The target is an XRE family transcriptional regulator from Gammaproteobacteria.

Target sequence: MTNETFASVWDAIENTSEEAENMKIRSELMMVLKERITNNNLSQAQAAKLFGVTQPRISDLMRGKINLFGLDALINMVSAAGLHVEMRIEEAKTLKIPQATYPDEALHL

Starting binder: GISVRIRRLRRIGSKKIEYELTVRDGDRVRTYRLKSKADLKEKIFLVLGPNIDPPVILDDIEEIPQ

Computed backbone of the complex, before any changes:
Amino acid sequence: MTNETFASVWDAIENTSEEAENMKIRSELMMVLKERITNNNLSQAQAAKLFGVTQPRISDLMRGKINLFGLDALINMVSAAGLHVEMRIEEAKTLKIPQATYPDEALHL
Amino acid sequence: GISVRIRRLRRIGSKKIEYELTVRDGDRVRTYRLKSKADLKEKIFLVLGPNIDPPVILDDIEEIPQ
């Protein structure tokens, strides 16, 4: 039985590095929005008005429904909340190779 | 620190994958059983949100009795 270690939860559970990177960014934006609500003691109605969405949408955010929030929506909500997004694109620092235990090395099982 | 273990489980006779999420914070250990990857992602976000990328161990899929 082979266990694999990852530096990020998203790297461990997503099928591709692209999906994992997408989830890392989405989770960070959702956390920022969640912290804006809690730090400013906003009701869900106040947050909906601030983020430009409906109250049920805020309920989904607070419940961690990450599959319902794409990057487009999250960037729009962050901007509506008065935050500016800076992007830095760099070489990926992790070179951990996913298990390539296919045919010959894995012995299967 | 915080550490995380994820077990992927398949009951014998089923094709559906379930998950066990274990979060260790010092002496405190919490274990969650999730029926889907979507539920796993939600729990991960809610439980680990304030924590920066903790070390994660992912186990191979394990078949378990019903």

All structures and binding effects described here come from prediction, not from measurement.

## Positions 48 and 57

What happens to the binder with isoleucine in place of Leu48 and tyrosine in place of Ile57? The pair is predicted to be harmless but no help, so the starting design remains the incumbent, the best so far. Position 48 only grazes target Val9 either way, while Tyr57 trades target Asn3 for Thr2 and Thr5, apparently an even exchange.

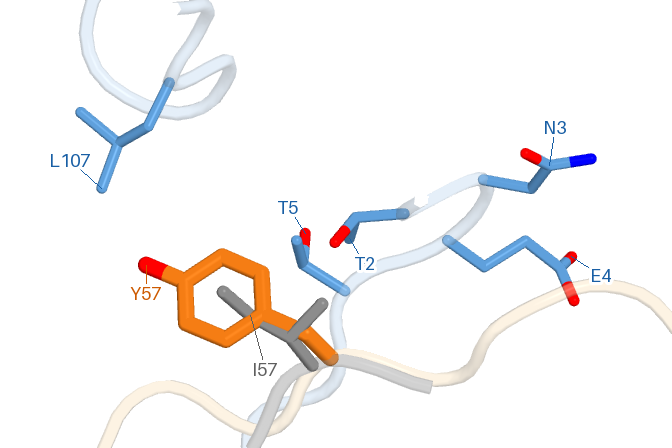
Tyrosine in place of Ile57 near target Thr2, Asn3 and Thr5, with the old side chain gray, the new one orange and target residues blue. Only one of the repeated predictions is pictured each time, with dashes for its possible hydrogen bonds; the text follows the consensus of the predictions, so the two can differ.

## Positions 53 and 58

How does the binder fare with proline in place of Asp53 and valine in place of Leu58? This design ranks worse and is dropped. Pro53 gives up a faint touch on target Ala7 and Ser8. The shorter Val58 still meets target Phe6 but loses Ala12 and the backbone hydrogen bond to Glu4. Weaker strand pairing is a plausible cause, though either mutation could contribute.

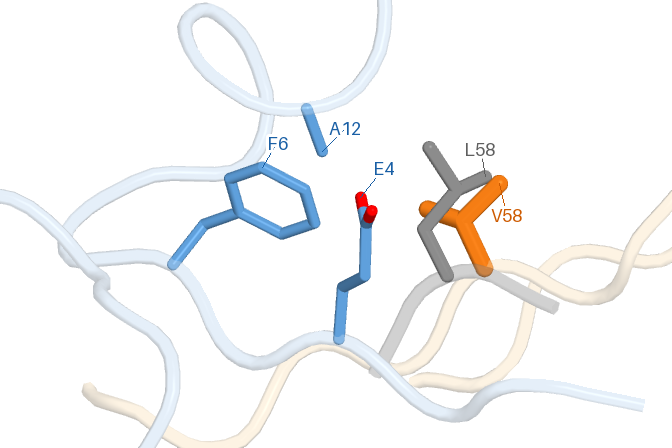
Valine in place of Leu58, with target Glu4, Phe6 and Ala12.

## Positions 41 and 60

What about arginine in place of Lys41 and proline in place of Asp60? Together they are predicted to strengthen binding, and both enter the incumbent. On the binder's helix, Arg41 keeps lysine's contact with target Trp10 and salt bridge to Glu14, while also reaching Met23 and hydrogen bonding to Asn67. Its broad guanidinium group may suit having several partners. Pro60 loses a hydrogen bond to target Thr2 but lies along Met1, Thr2 and Asn3. The credit cannot be divided.

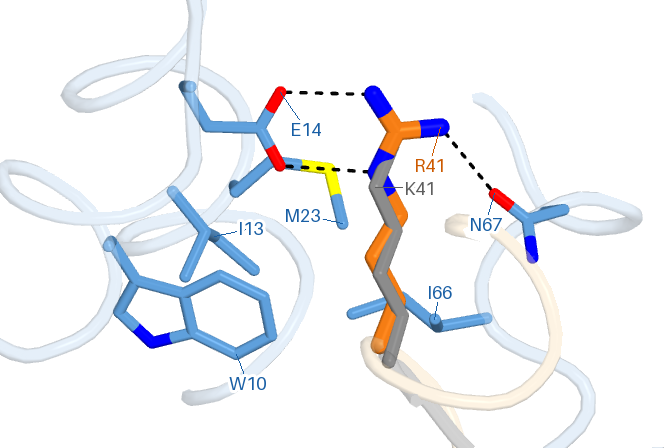
Arginine in place of Lys41, with target Trp10, Glu14, Met23 and Asn67.

## Positions 57 and 58

What comes of methionine in place of Ile57 and isoleucine in place of Leu58? The calculation disfavors them, and the incumbent stays. Met57 adds target Thr5 to its contact with Asn3, and Ile58 keeps both Phe6 and the backbone bond to Glu4, now resting against Glu4 too. These contacts do not explain the decline.

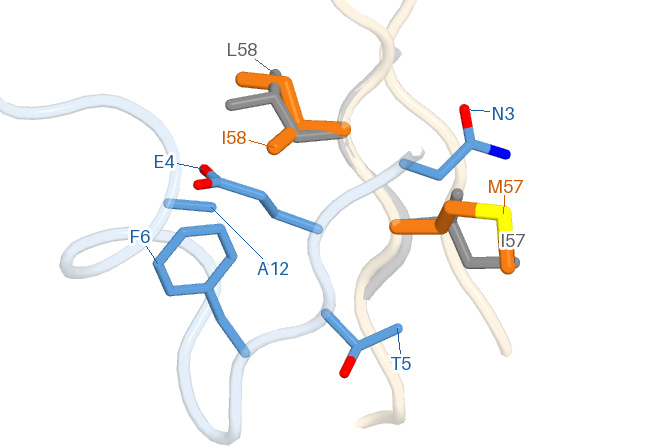
Methionine in place of Ile57 and isoleucine in place of Leu58, along target Asn3 to Phe6.

## Position 53

Does asparagine in place of the binder's Asp53 matter? It ranks about level with the incumbent and is not adopted. Both loop residues only skim target Ala7 and Ser8, so the negative charge seems to count for little.

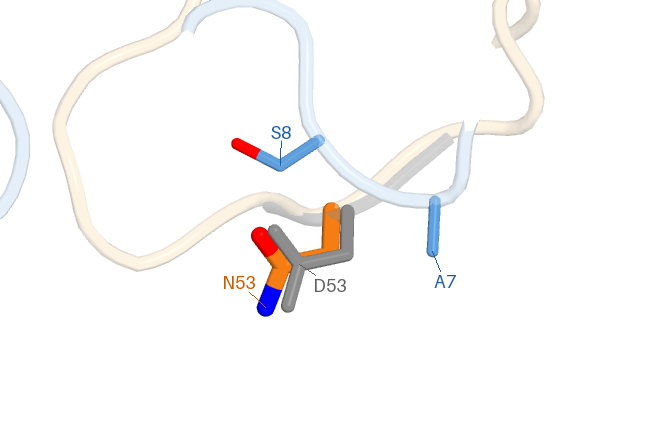
Asparagine in place of Asp53, beside target Ala7 and Ser8.

## Positions 52 and 59

What follows from phenylalanine in place of Ile52 and alanine in place of Asp59? The design ranks better and becomes the incumbent. Ile52 had no stable hold on the target, whereas Phe52 nestles against target Val9, Trp10, Ser27 and Met31 and forms a backbone hydrogen bond with Val9. Position 59 stays marginal to target Asn3. An aromatic ring filling a mostly nonpolar patch is the likelier explanation, although neither mutation is tested alone.

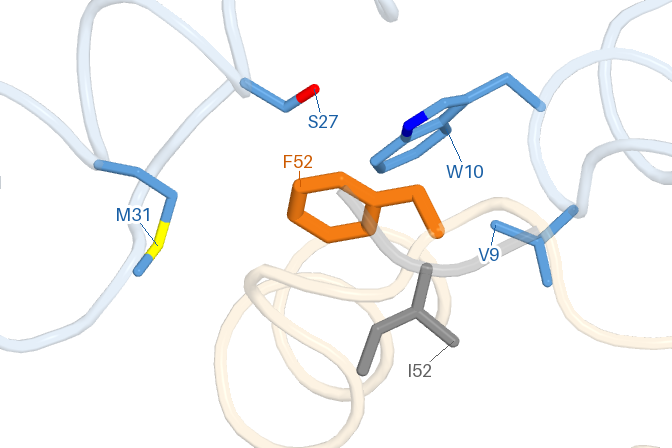
Phenylalanine in place of Ile52, among target Val9, Trp10, Ser27 and Met31.

## Position 58

How does the binder's strand respond to proline in place of Leu58? The mutation is predicted to be very harmful and is discarded. Contact with target Phe6 survives, but the backbone bond to Glu4 disappears, as does the one between binder Val56 and target Phe6. Proline has no amide hydrogen to donate and fits strands poorly, so it probably undoes the pairing.

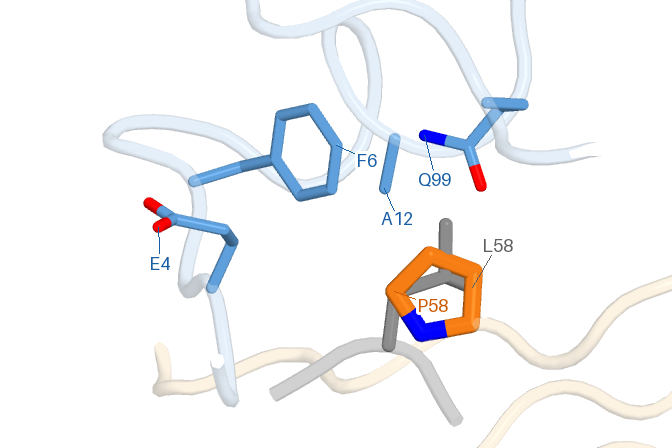
Proline in place of Leu58, with target Glu4, Phe6 and Ala12.

## Position 38

What does valine in place of Ala38 do on the binder's helix? It ranks far worse, leaving the incumbent unchanged. Alanine just brushes target Asn67, while valine finds no lasting partner. The pose shifts, and binder Lys37 loses its hydrogen bond to target Asn15. A branched side chain may sit badly in this helix, but the local contacts hardly account for so large an effect.

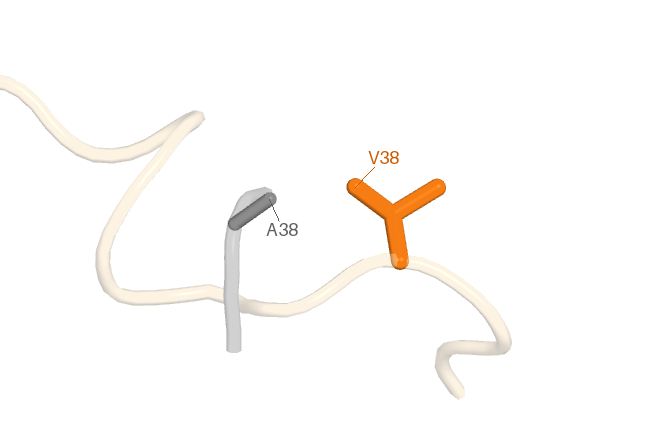
Valine in place of Ala38, with the old binder overlaid on the new pose and no target residue close enough to draw.

## Position 55

And phenylalanine in place of the binder's Pro55? This is predicted to weaken binding and is not kept. The ring settles against target Thr5, where proline had only glancing contact with Phe6. Perhaps the new contact cannot repay the loss of proline's stiffness in the loop.

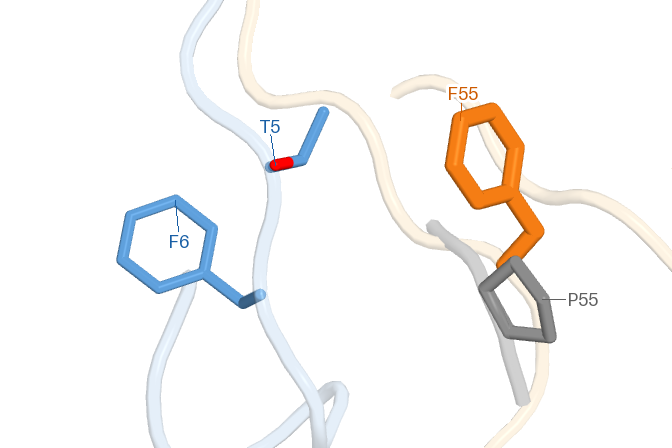
Phenylalanine in place of Pro55, near target Thr5 and Phe6.

## Positions 44 and 45

How do aspartate in place of Ile44 and tyrosine in place of Phe45 affect the binder? The calculation strongly disfavors the pair, and it is set aside. No reliable bound arrangement emerges. In the incumbent, Ile44 lies against target Val9, Trp10 and Ile13, and Phe45 against Ser27, Met30, Met31, Lys34 and Gly64. Burying a charge among nonpolar groups is likely costly, and tyrosine's hydroxyl may add to the problem.

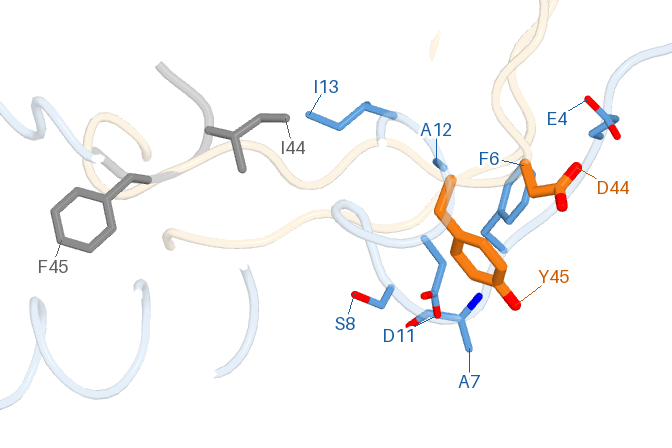
Aspartate in place of Ile44 and tyrosine in place of Phe45, overlaid on the incumbent's pose, with target residues including Phe6, Ala12 and Ile13.

## Positions 53 and 54

What is the effect of methionine in place of Asp53 and glutamate in place of Pro54? The design ranks worse, so the incumbent stands. Met53 reaches target Lys24, but Glu54 exchanges proline's contact with Val9 for fleeting touches from Phe6 to Val9. Binder Ile44 also loses target Ile13. Reduced nonpolar contact may outweigh the gains.

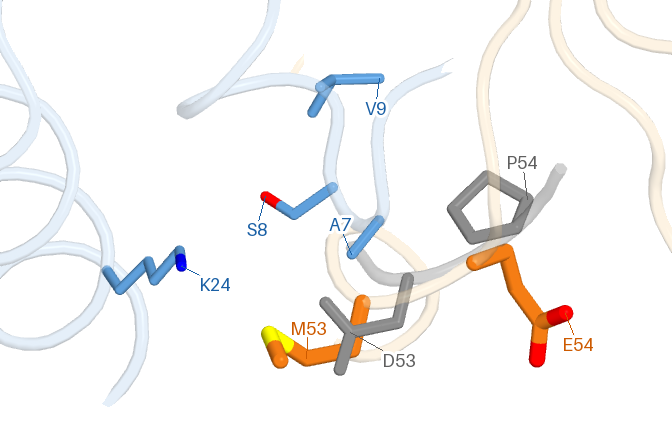
Methionine in place of Asp53 and glutamate in place of Pro54, with target Ala7, Ser8, Val9 and Lys24.

## Position 48

What if the binder carries glutamate in place of Leu48? It is predicted to weaken binding greatly and is rejected. Leucine rests on target Val9, while the glutamate variant cannot be placed on the target with confidence. Since isoleucine appeared tolerable earlier, nonpolar character probably matters more here than exact shape.

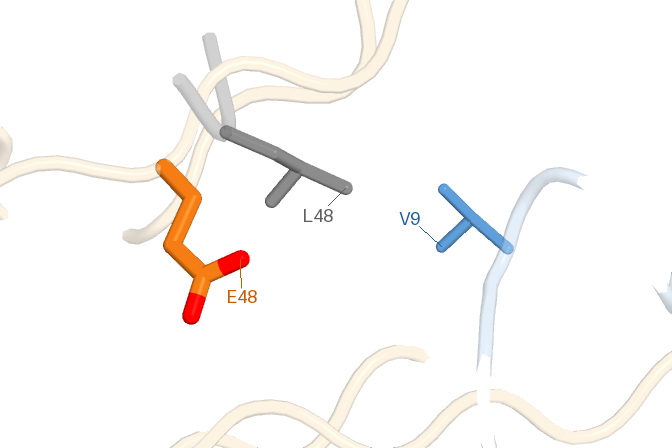
Glutamate in place of Leu48, overlaid on the incumbent's pose beside target Val9.

## Positions 41 and 52

Where do proline in place of Arg41 and glutamate in place of Phe52 leave the binder? It ranks far worse, with no trustworthy model of the complex, and neither mutation is kept. Proline cannot reproduce arginine's bonds to target Glu14 and Asn67 and may bend the helix. Glutamate brings charge to the ring's site by target Val9, Trp10 and Met31. Either could be enough.

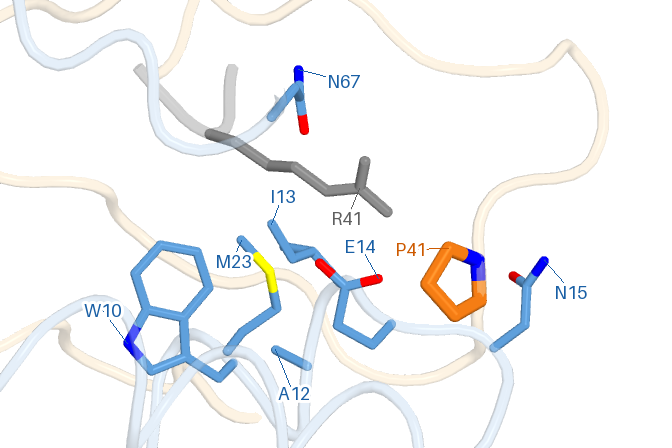
Proline in place of Arg41, overlaid on the incumbent's pose, with target Trp10, Glu14, Met23 and Asn67.

## Position 56

How does threonine in place of the binder's Val56 compare? It is predicted to be helpful, giving a new incumbent. Threonine keeps the contact with target Val9 and the backbone bond to Phe6, though it no longer leans against Phe6. Binder Leu58 regains target Ala12. Like valine, threonine is branched and suits a strand, but the contacts do not clearly explain its advantage.

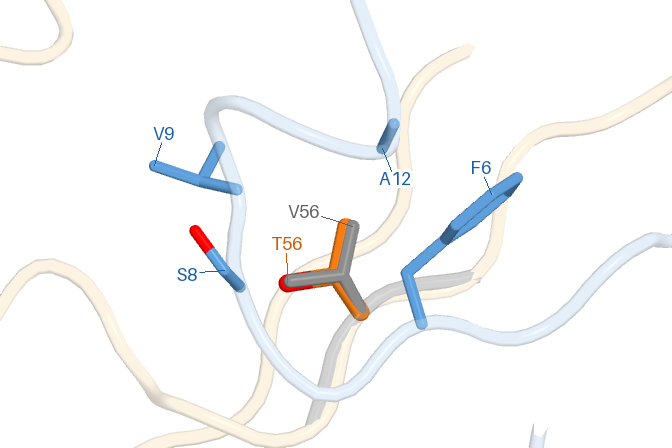
Threonine in place of Val56, with the old binder overlaid on the new pose, near target Phe6, Val9 and Ala12.

## Positions 4 and 54

What changes in the binder with isoleucine in place of Val4 and valine in place of Pro54? The pair is predicted to be neutral and is not carried forward. Position 4 has no consistent target contact either way. Val54 forms a backbone hydrogen bond with target Ala7, which proline only brushed, perhaps offsetting lost loop rigidity.

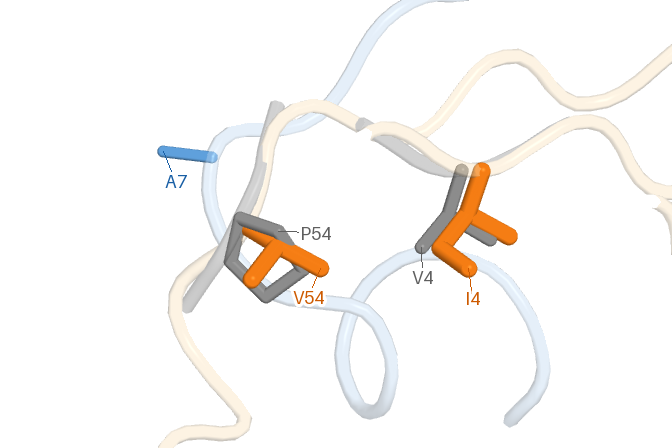
Isoleucine in place of Val4 and valine in place of Pro54, with target Ala7.

## Positions 52 and 60

What results from lysine in place of Phe52 and lysine in place of Pro60? The design is heavily disfavored by the calculation, and the incumbent holds. Lys52 loses the backbone bond to target Val9 and all the ring's contacts. Lys60 leaves target Met1 and Thr2 and merely grazes Asn3. The emptied nonpolar patch probably matters most, though the mutations are not separated.

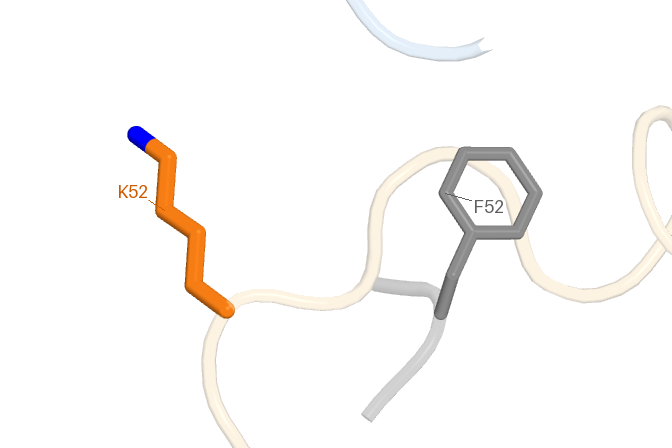
Lysine in place of Phe52, with the old binder overlaid on the new pose and no target residue close enough to draw.

## What the target wants

The best design overall carries Arg41, Phe52, Thr56, Ala59 and Pro60. It ranks far better than the start, and its interface is predicted with confidence.

Final binder: GISVRIRRLRRIGSKKIEYELTVRDGDRVRTYRLKSKADLREKIFLVLGPNFDPPTILAPIEEIPQ

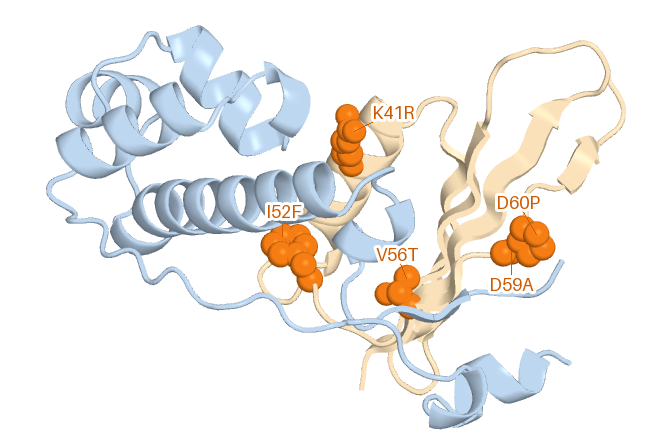
The final complex, with the target pale blue, the binder pale orange and the side chains that differ from the start as orange spheres.

The predictions favor a nonpolar center: binder Ile44, Phe45, Leu48 and Phe52 covering target Val9, Trp10, Ile13, Met30 and Met31. Around it, the favored design has binder Arg41 reaching target Glu14 and Asn67, Glu42 forming a salt bridge with target Lys65, and Lys37 hydrogen bonding to target Ile13 and Asn15, although positions 37 and 42 are never varied.

They also favor a binder strand paired with target Glu4 and Phe6, with threonine at 56 and leucine at 58, flanked by prolines at 55 and 60. Alanine is preferred to valine at 38. The most strongly disfavored designs have that valine, proline at 41 or 58, or a charge at 44, 48 or 52, in several cases alongside another mutation.